Editing an antibody Fv against a clostridial helix-turn-helix protein

The target is a DNA-binding helix-turn-helix protein from Clostridia.

Target sequence: MNDPGKYLKSFRKQLKLGVKAVYAKTGVGDSTIRRIEEGATKYPHASQLKVLANFYGIDLIELYKAYGYLDDEDIKRKTVFFDNSELLTDEAIASIQGLINQLTEKGIQ

Starting Fv, with each chain numbered sequentially: VH: QVQLVQSGAEVKKPGASVKVSCKASGYTSEVDLDHWVRQAPGQRLEWMGDIGPDEDRNGYNQKFKGRVTITRDTSASTAYMELSSLRSEDTAVYYCARSPRLRIASWGQGTLVTVSS VL: DIVMTQSPLSLPVTPGEPASISCRSRQSLQDSFGNNYLAWYLQKPGQSPQLLIYKASNRFSGVPDRFSGSGSGTDFTLKISRVEAEDVGVYYCFQQHDEPFTFGGGTKLEIK

Computed backbone of the complex, before any changes:
């Protein structure tokens, strides 16, 4: 995503919101919103981005990646949850990890 | 999941106005837009306009040239569409729909408005 | 207004066979971020429209995986890998790139 400030502005416009209305609903100041949208604030506070992303319904992880707060290595692990996985012993986890490694090294799907 | 229930069918004479209501229940969001779409018999769907949380920023299809007014009563979780100066060509089923902007997925059951002399 | 053209207008299909519906817009529906503001709806007889695909290729929750959308810019396709009797109805493409938002003319899918 290029220009995350313009992206946020595009979403606000699609939701038909003025910056004052966003301020009234979120507490993020309208001048702060304008500076974020225009790119004048290079590294907006992560909490402000979270509030705006939740309000607009934007994928927060993709937004943080666009600002460089996260990269693919930070979120690279795909999380697969199995029922009762929290009950596994360390030995069982190691065995399952070994099978996963074998299957993924060969490109087996 | 939001459910939308519209007001009942109406029969109107040319020149009259009709106001259709759309009551939302279930989970809703402050940023959801309420859209109005109509479908004349045998015709394609036609977007009429929408309303969001900022009432000064309604979108309208200019085809209707100010004959359509869309309003929202947030305390009643109800949106309204009023179409004035009715013509026989306005005979259609009128739908409300709600969603985050990019996924219009919750639709009312439709309201038949018949305009005849 | 962005004119949306669908083809075919009528699509008789033998159950179990694939179907393909084309939608073409006169203007690009792609924004500078690569999003394509194109949705597909199915309107079954006597029912309200139901969303199948949004942003050209994203299947809406609960929609069977035999439905898939593809395309970008001005040319979009909805595919049904194996048509079932419950798929009968009129399919519409819909753009939300520029107001007024506009629908295609519809494609009536029928079992032959």
């Amino acid at each position: 995503m290029n220009d995350p400030g313009k992206y946020l502005k595009s979403f606000r416009k699609q939701l038909k919101l003025g910056v004052k209305a966003v301020y009234a609903k979120t507490g993020v100041g309208d001048s702060t919103i304008r500076r974020i949208e225009e790119g004048a604030t290079k590294y907006p506070h992560a909490s402000q981005l979270k509030v705006l992303a939740n309000f607009y319904g934007i994928d927060l992880i993709e937004l943080y990646k666009a600002y460089g707060y996260l990269d693919d290595e930070d979120i690279k692990r795909k999380t697969v949850f199995f029922d009762n996985s929290e009950l596994l012993t360390d030995e069982a986890i190691a065995s399952i990890q070994g099978l996963i490694n074998q299957l993924t090294e060969k490109g087996i799907q | 999941q939001v459910q939308l229930v519209q007001s009942g069918a109406e029969v109107k004479k040319p020149g009259a106005s009709v106001k259709v209501s759309c009551k939302a229940s279930g989970y809703t969001s402050e940023v959801d837009l309420d859209h109005w779409v109509r479908q004349a018999p045998g015709q394609r769907l036609e977007w009429m306009g929408d309303i969001g949380p900022d009432e000064d920023r309604n979108g309208y299809n200019q085809k209707f040239k100010g004959r359509v007014t869309i309003t929202r009563d947030t305390s009643a979780s109800t949106a309204y569409m009023e179409l004035s100066s009715l013509r026989s060509e306005d005979t259609a089923v009128y739908y409300c729909a709600r969603s985050p902007r990019l996924r219009i997925a919750s639709w009312g059951q439709g309201t038949l408005v018949t305009v005849s002399s | 207004d962005i004119v949306m053209t669908q083809s075919p207008l009528s699509l008789p299909v033998t159950p179990g066979e694939p179907a393909s519906i084309s939608c073409r817009s006169r203007q690009s529906l792609q924004d500078s971020f690569g999003n394509n503001y194109l949705a597909w709806y199915l309107q079954k007889p006597g029912q309200s429209p139901q969303l199948l695909i949004y942003k050209a290729s994203n299947r809406f929750s609960g929609v069977p995986d035999r439905f898939s959308g593809s395309g970008s810019g001005t040319d979009f396709t909805l595919k049904i890998s194996r048509v079932e009797a419950e798929d009968v109805g009129v399919y519409y493409c819909f753009q939300q790139h520029d107001e007024p938002f506009t629908f295609g003319g519809g494609t009536k899918l029928e079992i032959k």

None of these binders has been made or tested, so every structure and binding effect is a prediction.

1. The edit is tryptophan in place of heavy Glu30, a CDR-H1 residue that only grazes target Lys25 and Phe55. Engineered into the starting design, it is predicted to loosen binding greatly. The Fv can no longer be placed reliably on the target, so there are no new contacts to interpret. The indole may be too bulky here, and losing a negative charge near target Lys25 may add to the cost. The starting design remains the running best.

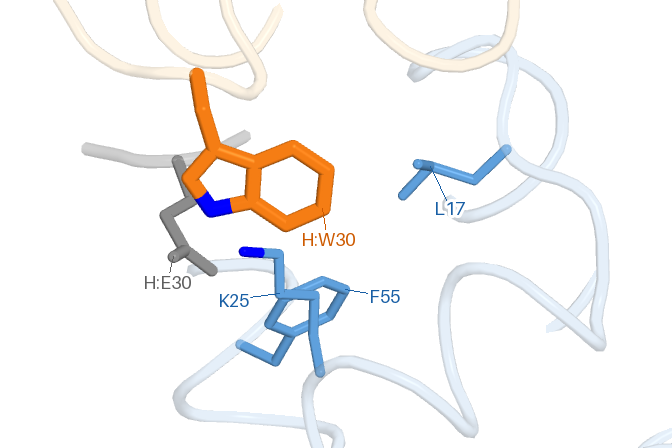
Tryptophan (new side chain, orange) in place of heavy Glu30 (old side chain, gray), with target Leu17, Lys25 and Phe55 in blue. Here and below, any dashes link polar atoms that lie close in one sampled model; a bond that most other predictions lack is treated as absent in the text.

2. Isoleucine goes in place of heavy Arg103, a CDR-H3 residue with no lasting contact with the target. In this design, the predicted interaction is strengthened. The isoleucine makes no lasting contact either, but light Asp31 gains a hydrogen bond to target Tyr7, and light Phe33 comes to rest against target Ile58. The benefit is probably indirect: exchanging a long, charged side chain for a compact hydrophobic one may let the neighboring loops settle closer to the target. The edit is carried forward.

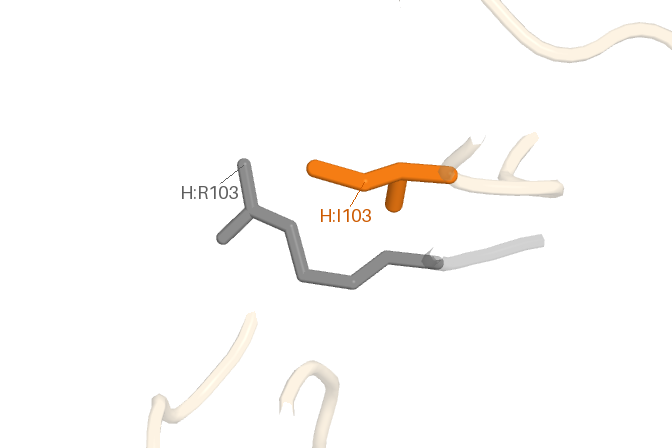
Isoleucine in place of heavy Arg103, with no target residue near enough to draw.

3. This design has aspartate in place of light Glu99, which forms a salt bridge from CDR-L3 to target Lys16. The modelled interface binds worse than that of the running best. The salt bridge survives, and contacts appear between heavy Val31 and target Leu15, heavy Arg57 and target Gly18, and light Phe33 and target Asp3. However, heavy Glu30 leaves target Lys25, and heavy Arg101 loses its hydrogen bond to the backbone of target Phe55 and its contact with target Tyr56. Holding the bridge with a shorter side chain may shift the whole Fv. The edit is dropped.

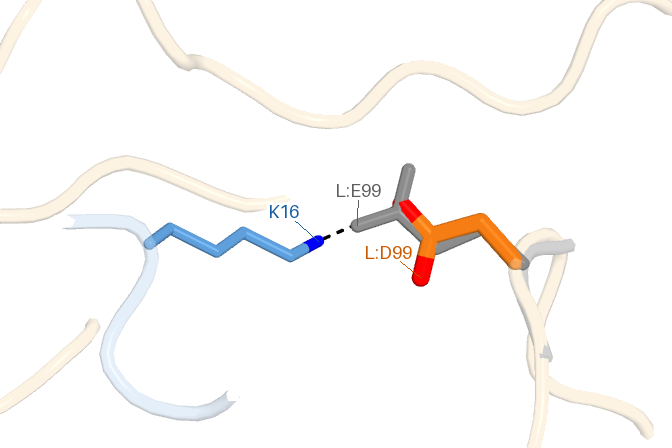
Aspartate in place of light Glu99 beside target Lys16, with the earlier binder overlaid on the new pose.

4. Asparagine goes in place of light Phe33 in CDR-L1, whose ring lies against target Met1, Tyr7, Ile58, Glu62, Leu63 and Ala66. Adding this edit to the running best is expected to make binding weaker. Of those partners the asparagine keeps only target Met1, adding a hydrogen bond to the backbone of target Asn2. Light Asp31 loses its bond to target Tyr7, and heavy Arg101 loses its hold on target Phe55 and Tyr56. A small amide apparently cannot stand in for a ring on this largely nonpolar patch, and phenylalanine stays.

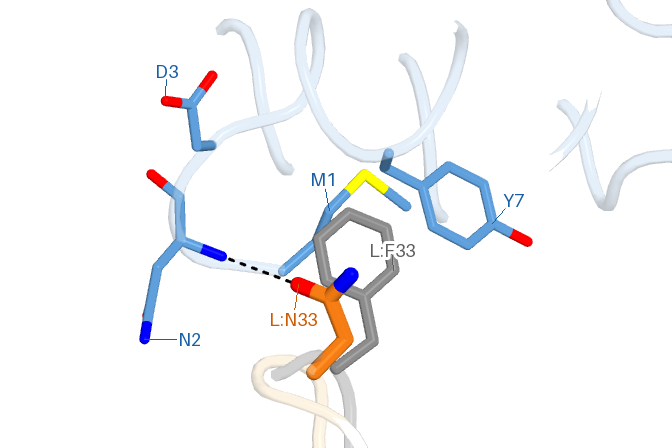
Asparagine in place of light Phe33 near target Met1, Asn2, Asp3 and Tyr7, with the earlier binder overlaid on the new pose.

5. Two edits come together: aspartate in place of heavy Gly52 in CDR-H2, and glutamate in place of light Asn35 in CDR-L1. The glycine brushes target Leu15 and Lys16, and the asparagine brushes target Tyr7. Engineered into the running best, the pair is predicted to loosen binding sharply. No dependable arrangement of the complex emerges. There may be no room for a side chain at heavy position 52, or an acid may be unwelcome near target Tyr7, but this design cannot separate the two. Neither edit is kept.

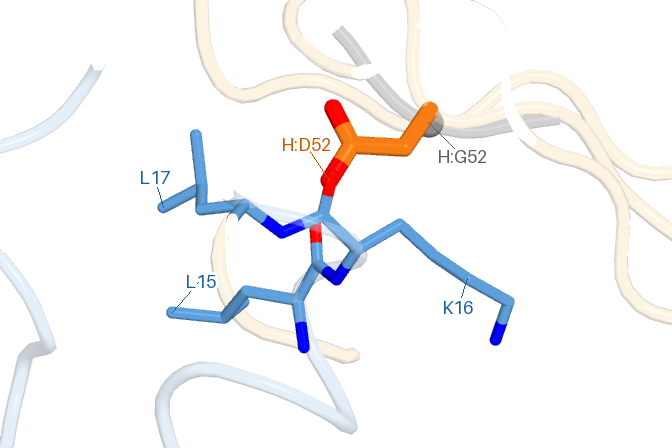
Aspartate in place of heavy Gly52, overlaid on the earlier pose with target Leu15, Lys16 and Leu17.

6. The edit is histidine in place of light Ser32, a CDR-L1 residue touching target Met1. In this design, the computed interaction is weakened. The histidine still touches target Met1, but the adjacent light Asp31 loses its hydrogen bond to target Tyr7. The larger side chain may nudge the loop out of position while gaining no new partner. The running best is unchanged.

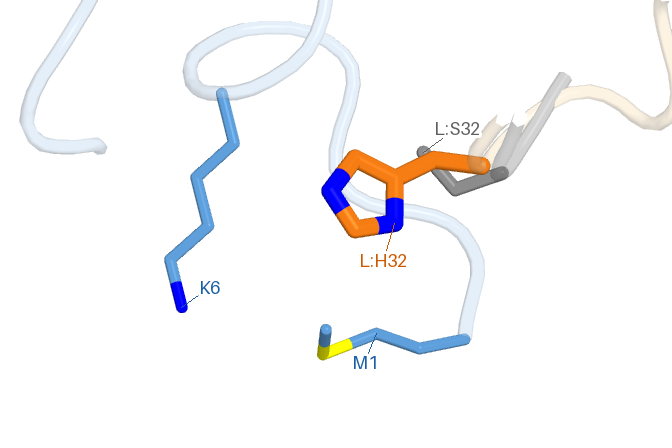
Histidine in place of light Ser32 near target Met1 and Lys6, with the earlier binder overlaid on the new pose.

7. Aspartate goes in place of light Asn35, which makes only glancing contact with target Tyr7. For this design, the interface is predicted to bind worse. The aspartate meets the tyrosine just as lightly; heavy Val31 gains contact with target Leu15, while light Phe33 loses target Ile58. Since the two side chains are nearly the same shape, charge is the likely cause, perhaps through repulsion from light Asp31 or the cost of shielding an acid from water. That would also fit design 5, without showing that its glutamate is responsible. Asparagine stays.

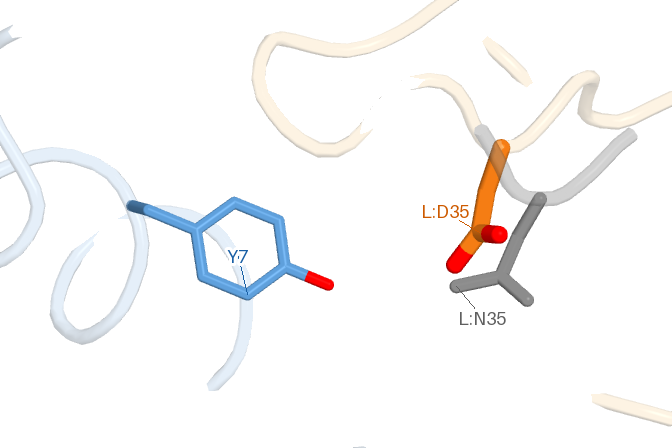
Aspartate in place of light Asn35, with target Tyr7.

8. This design has glycine in place of heavy Asp54, a CDR-H2 residue that rests on target Leu17 and Ala21 and hydrogen-bonds to the backbone of target Gly18. Adding the edit is expected to make binding weaker. The glycine retains only a faint contact with target Ala21. The lost packing and hydrogen bond probably account for the result, and glycine may also make the loop more flexible. The edit is discarded.

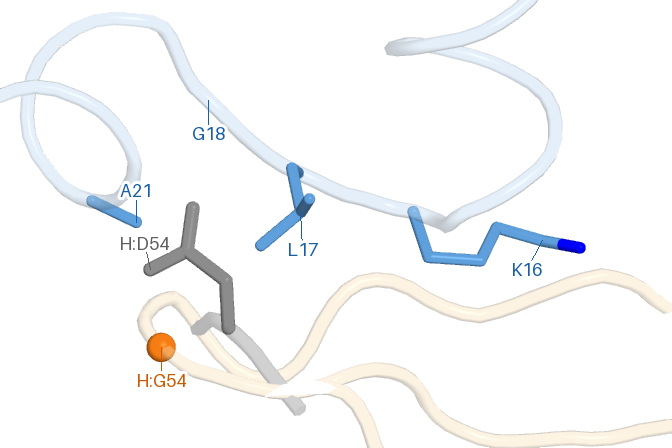
Glycine in place of heavy Asp54, with target Lys16, Leu17, Gly18 and Ala21.

9. The edits are glutamate in place of heavy Gly52 and valine in place of light Phe33. The glycine lies at the edge of target Leu15 and Lys16, while the phenylalanine covers the patch that includes target Tyr7, Ile58 and Leu63. Engineered into the running best, they loosen predicted binding severely. The position of the Fv is too uncertain for contacts to be assigned. Valine probably covers less of the patch than the ring does, and both designs with an acid at heavy position 52 fare very poorly. That acid is never tried alone, however, so its role remains a suspicion. Both edits are dropped.

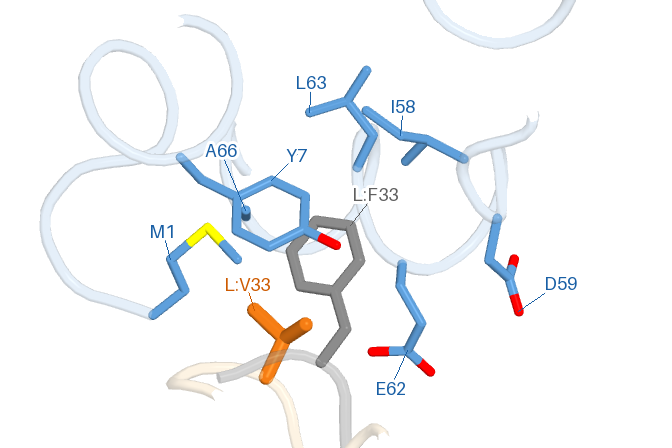
Valine in place of light Phe33, overlaid on the earlier pose with target residues including Tyr7, Ile58, Glu62, Leu63 and Ala66.

10. Tyrosine goes in place of heavy Leu33 in CDR-H1, and histidine in place of heavy Arg101 in CDR-H3. The leucine sits against target Leu15 and Lys16; the arginine hydrogen-bonds to the backbone of target Asn54 and Phe55 and lies along target Tyr56. In this design, the predicted interaction is greatly weakened. The modelling settles on no trustworthy complex. Histidine is probably too short to reach the backbone as arginine does, and tyrosine may crowd the leucine's site, so either or both could be responsible. The running best stands.

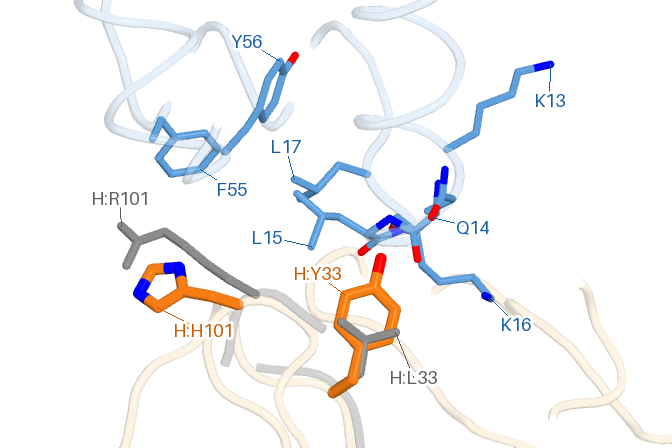
Histidine in place of heavy Arg101 and tyrosine in place of heavy Leu33, overlaid on the earlier pose with target residues including Leu15, Lys16, Phe55 and Tyr56.

11. This design has tryptophan in place of light Tyr37 in CDR-L1 and asparagine in place of light Gln96 in CDR-L3. In the running best, the tyrosine only skims target Tyr7 and Phe11, and the glutamine has no persistent target contact. With these edits, the modelled interface binds better. The tryptophan presses against target Phe11, the new asparagine just reaches target Gln14, and light Asn35 gains a hydrogen bond to target Tyr7. The broader ring plausibly fills space beside target Phe11, and the shorter amide may help the loops fit, but neither edit can be credited alone. Both are carried forward.

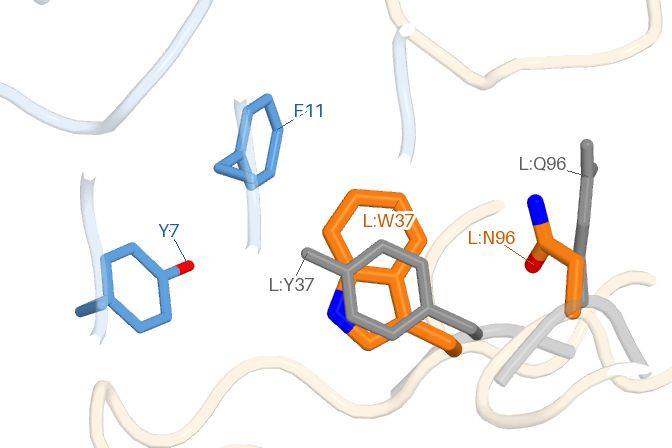
Tryptophan in place of light Tyr37 and asparagine in place of light Gln96, with target Tyr7 and Phe11.

12. The edit is histidine in place of heavy Pro100, a CDR-H3 residue that does not consistently touch the target. Adding it to the running best is expected to make binding tighter. The histidine also lacks a steady partner on the target, but heavy Glu30 now rests against target Phe55, and heavy Val31 against target Leu15. Direct contacts do not explain the gain; releasing proline's backbone constraint may let the heavy loops seat more closely. This design becomes the running best.

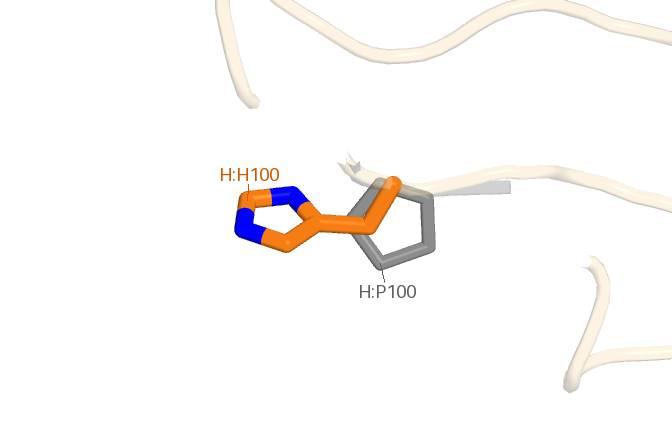
Histidine in place of heavy Pro100, with no target residue within drawing range.

13. Tyrosine goes in place of heavy Leu102, a CDR-H3 residue nestled against target Phe11, Gln14 and Leu15. In this design, the computed interaction is weakened. The tyrosine keeps those partners, and also touches target Tyr56 and hydrogen-bonds to its backbone, while light Ser32 gains contact with target Tyr7. Against this, heavy Arg101 loses target Gly57, and light Asn35 loses its hydrogen bond to target Tyr7. The longer ring may displace its surroundings enough to outweigh what it adds. Leucine stays.

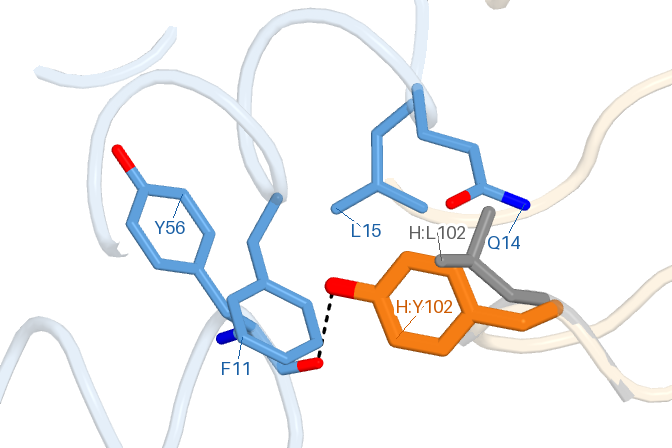
Tyrosine in place of heavy Leu102, with target Phe11, Gln14, Leu15 and Tyr56.

14. The edit is arginine in place of light His97, a CDR-L3 residue in marginal contact with target Gln14. For this design, the interface is predicted to bind about as well as that of the running best. The arginine has the same marginal contact, which suggests that its extra length and charge find nothing to engage. The edit is not carried forward.

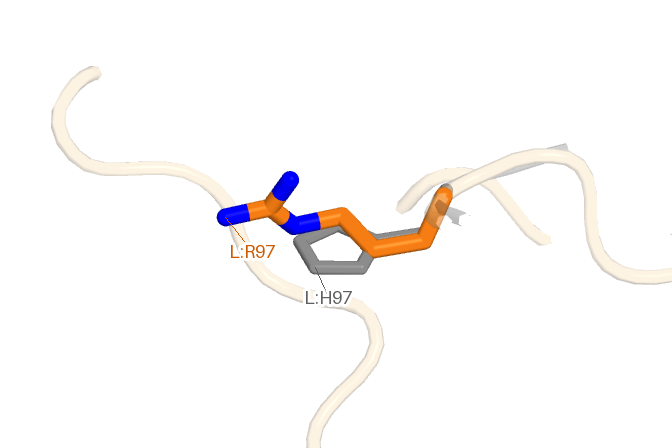
Arginine in place of light His97, with no target residue close enough to show.

15. Phenylalanine goes in place of heavy Ser29 in CDR-H1, and threonine in place of heavy Asn58 in CDR-H2. The serine has no stable target contact, and the asparagine grazes target Lys16. Adding both edits is expected to leave binding about the same. The phenylalanine finds no steady partner and the threonine still only grazes target Lys16, so both positions seem peripheral. Neither edit is kept.

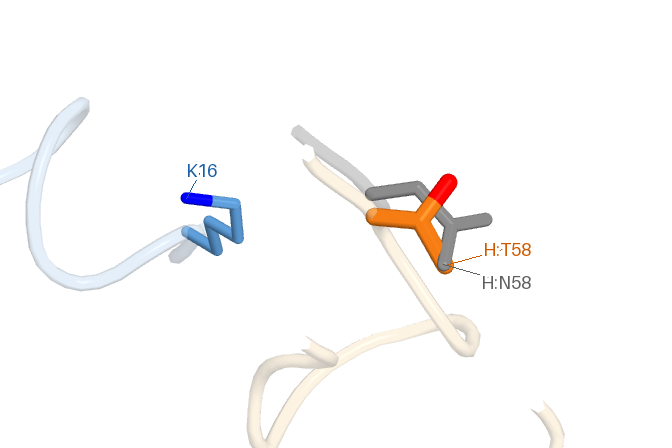
Threonine in place of heavy Asn58, with target Lys16.

The best design overall is design 12, which is predicted to bind far better than the starting Fv, with a confidently modelled interface. It carries histidine in place of heavy Pro100, isoleucine in place of heavy Arg103, tryptophan in place of light Tyr37 and asparagine in place of light Gln96.

Final Fv: VH: QVQLVQSGAEVKKPGASVKVSCKASGYTSEVDLDHWVRQAPGQRLEWMGDIGPDEDRNGYNQKFKGRVTITRDTSASTAYMELSSLRSEDTAVYYCARSHRLIIASWGQGTLVTVSS VL: DIVMTQSPLSLPVTPGEPASISCRSRQSLQDSFGNNWLAWYLQKPGQSPQLLIYKASNRFSGVPDRFSGSGSGTDFTLKISRVEAEDVGVYYCFQNHDEPFTFGGGTKLEIK

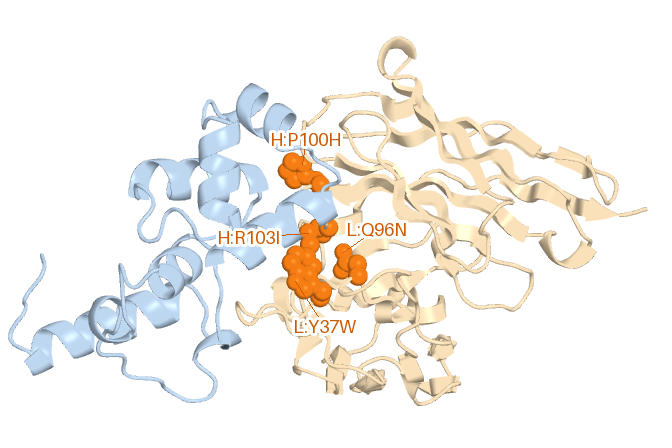
The whole final complex, with the target in pale blue, the binder in pale orange and the side chains that differ from the start as orange spheres.

The predictions favor a binder that surrounds the target loop from Lys16 to Gly18. Heavy Asp50 and light Glu99 supply salt bridges to target Lys16, with the longer glutamate preferred to aspartate at the light position. Heavy Leu33, Pro53 and Arg57 pack around this loop, and heavy Asp54 provides both packing and a hydrogen bond to its backbone. Heavy Arg101 offers a long hydrogen-bond donor to the backbone of target Asn54 and Phe55, while heavy Glu30 and Val31 also rest against target Phe55.

On the target's nonpolar surface, the predictions favor hydrophobic side chains sized to their sites: an aromatic ring at light position 33 over target Tyr7, Ile58 and Leu63, and leucine at heavy position 102 against target Phe11 and Leu15. Light Trp37 also meets target Phe11 and is favored in combination with light Asn96. Target Tyr7 takes hydrogen bonds from light Asp31 and a neutral light Asn35. Heavy His100 and Ile103 improve predicted binding without steady contacts of their own, probably by shaping the loops.

The predictions argue against tryptophan at heavy position 30, tyrosine at heavy 102, histidine at light 32, an acid at light 35, and trimming heavy Asp54 or light Phe33. Acids at heavy position 52, tyrosine at heavy 33 and histidine at heavy 101 are also suspect, though each appears only alongside another edit. A new contact is not enough in itself, and the favored edits are those that add to the interface while leaving its existing hydrogen bonds and packing intact.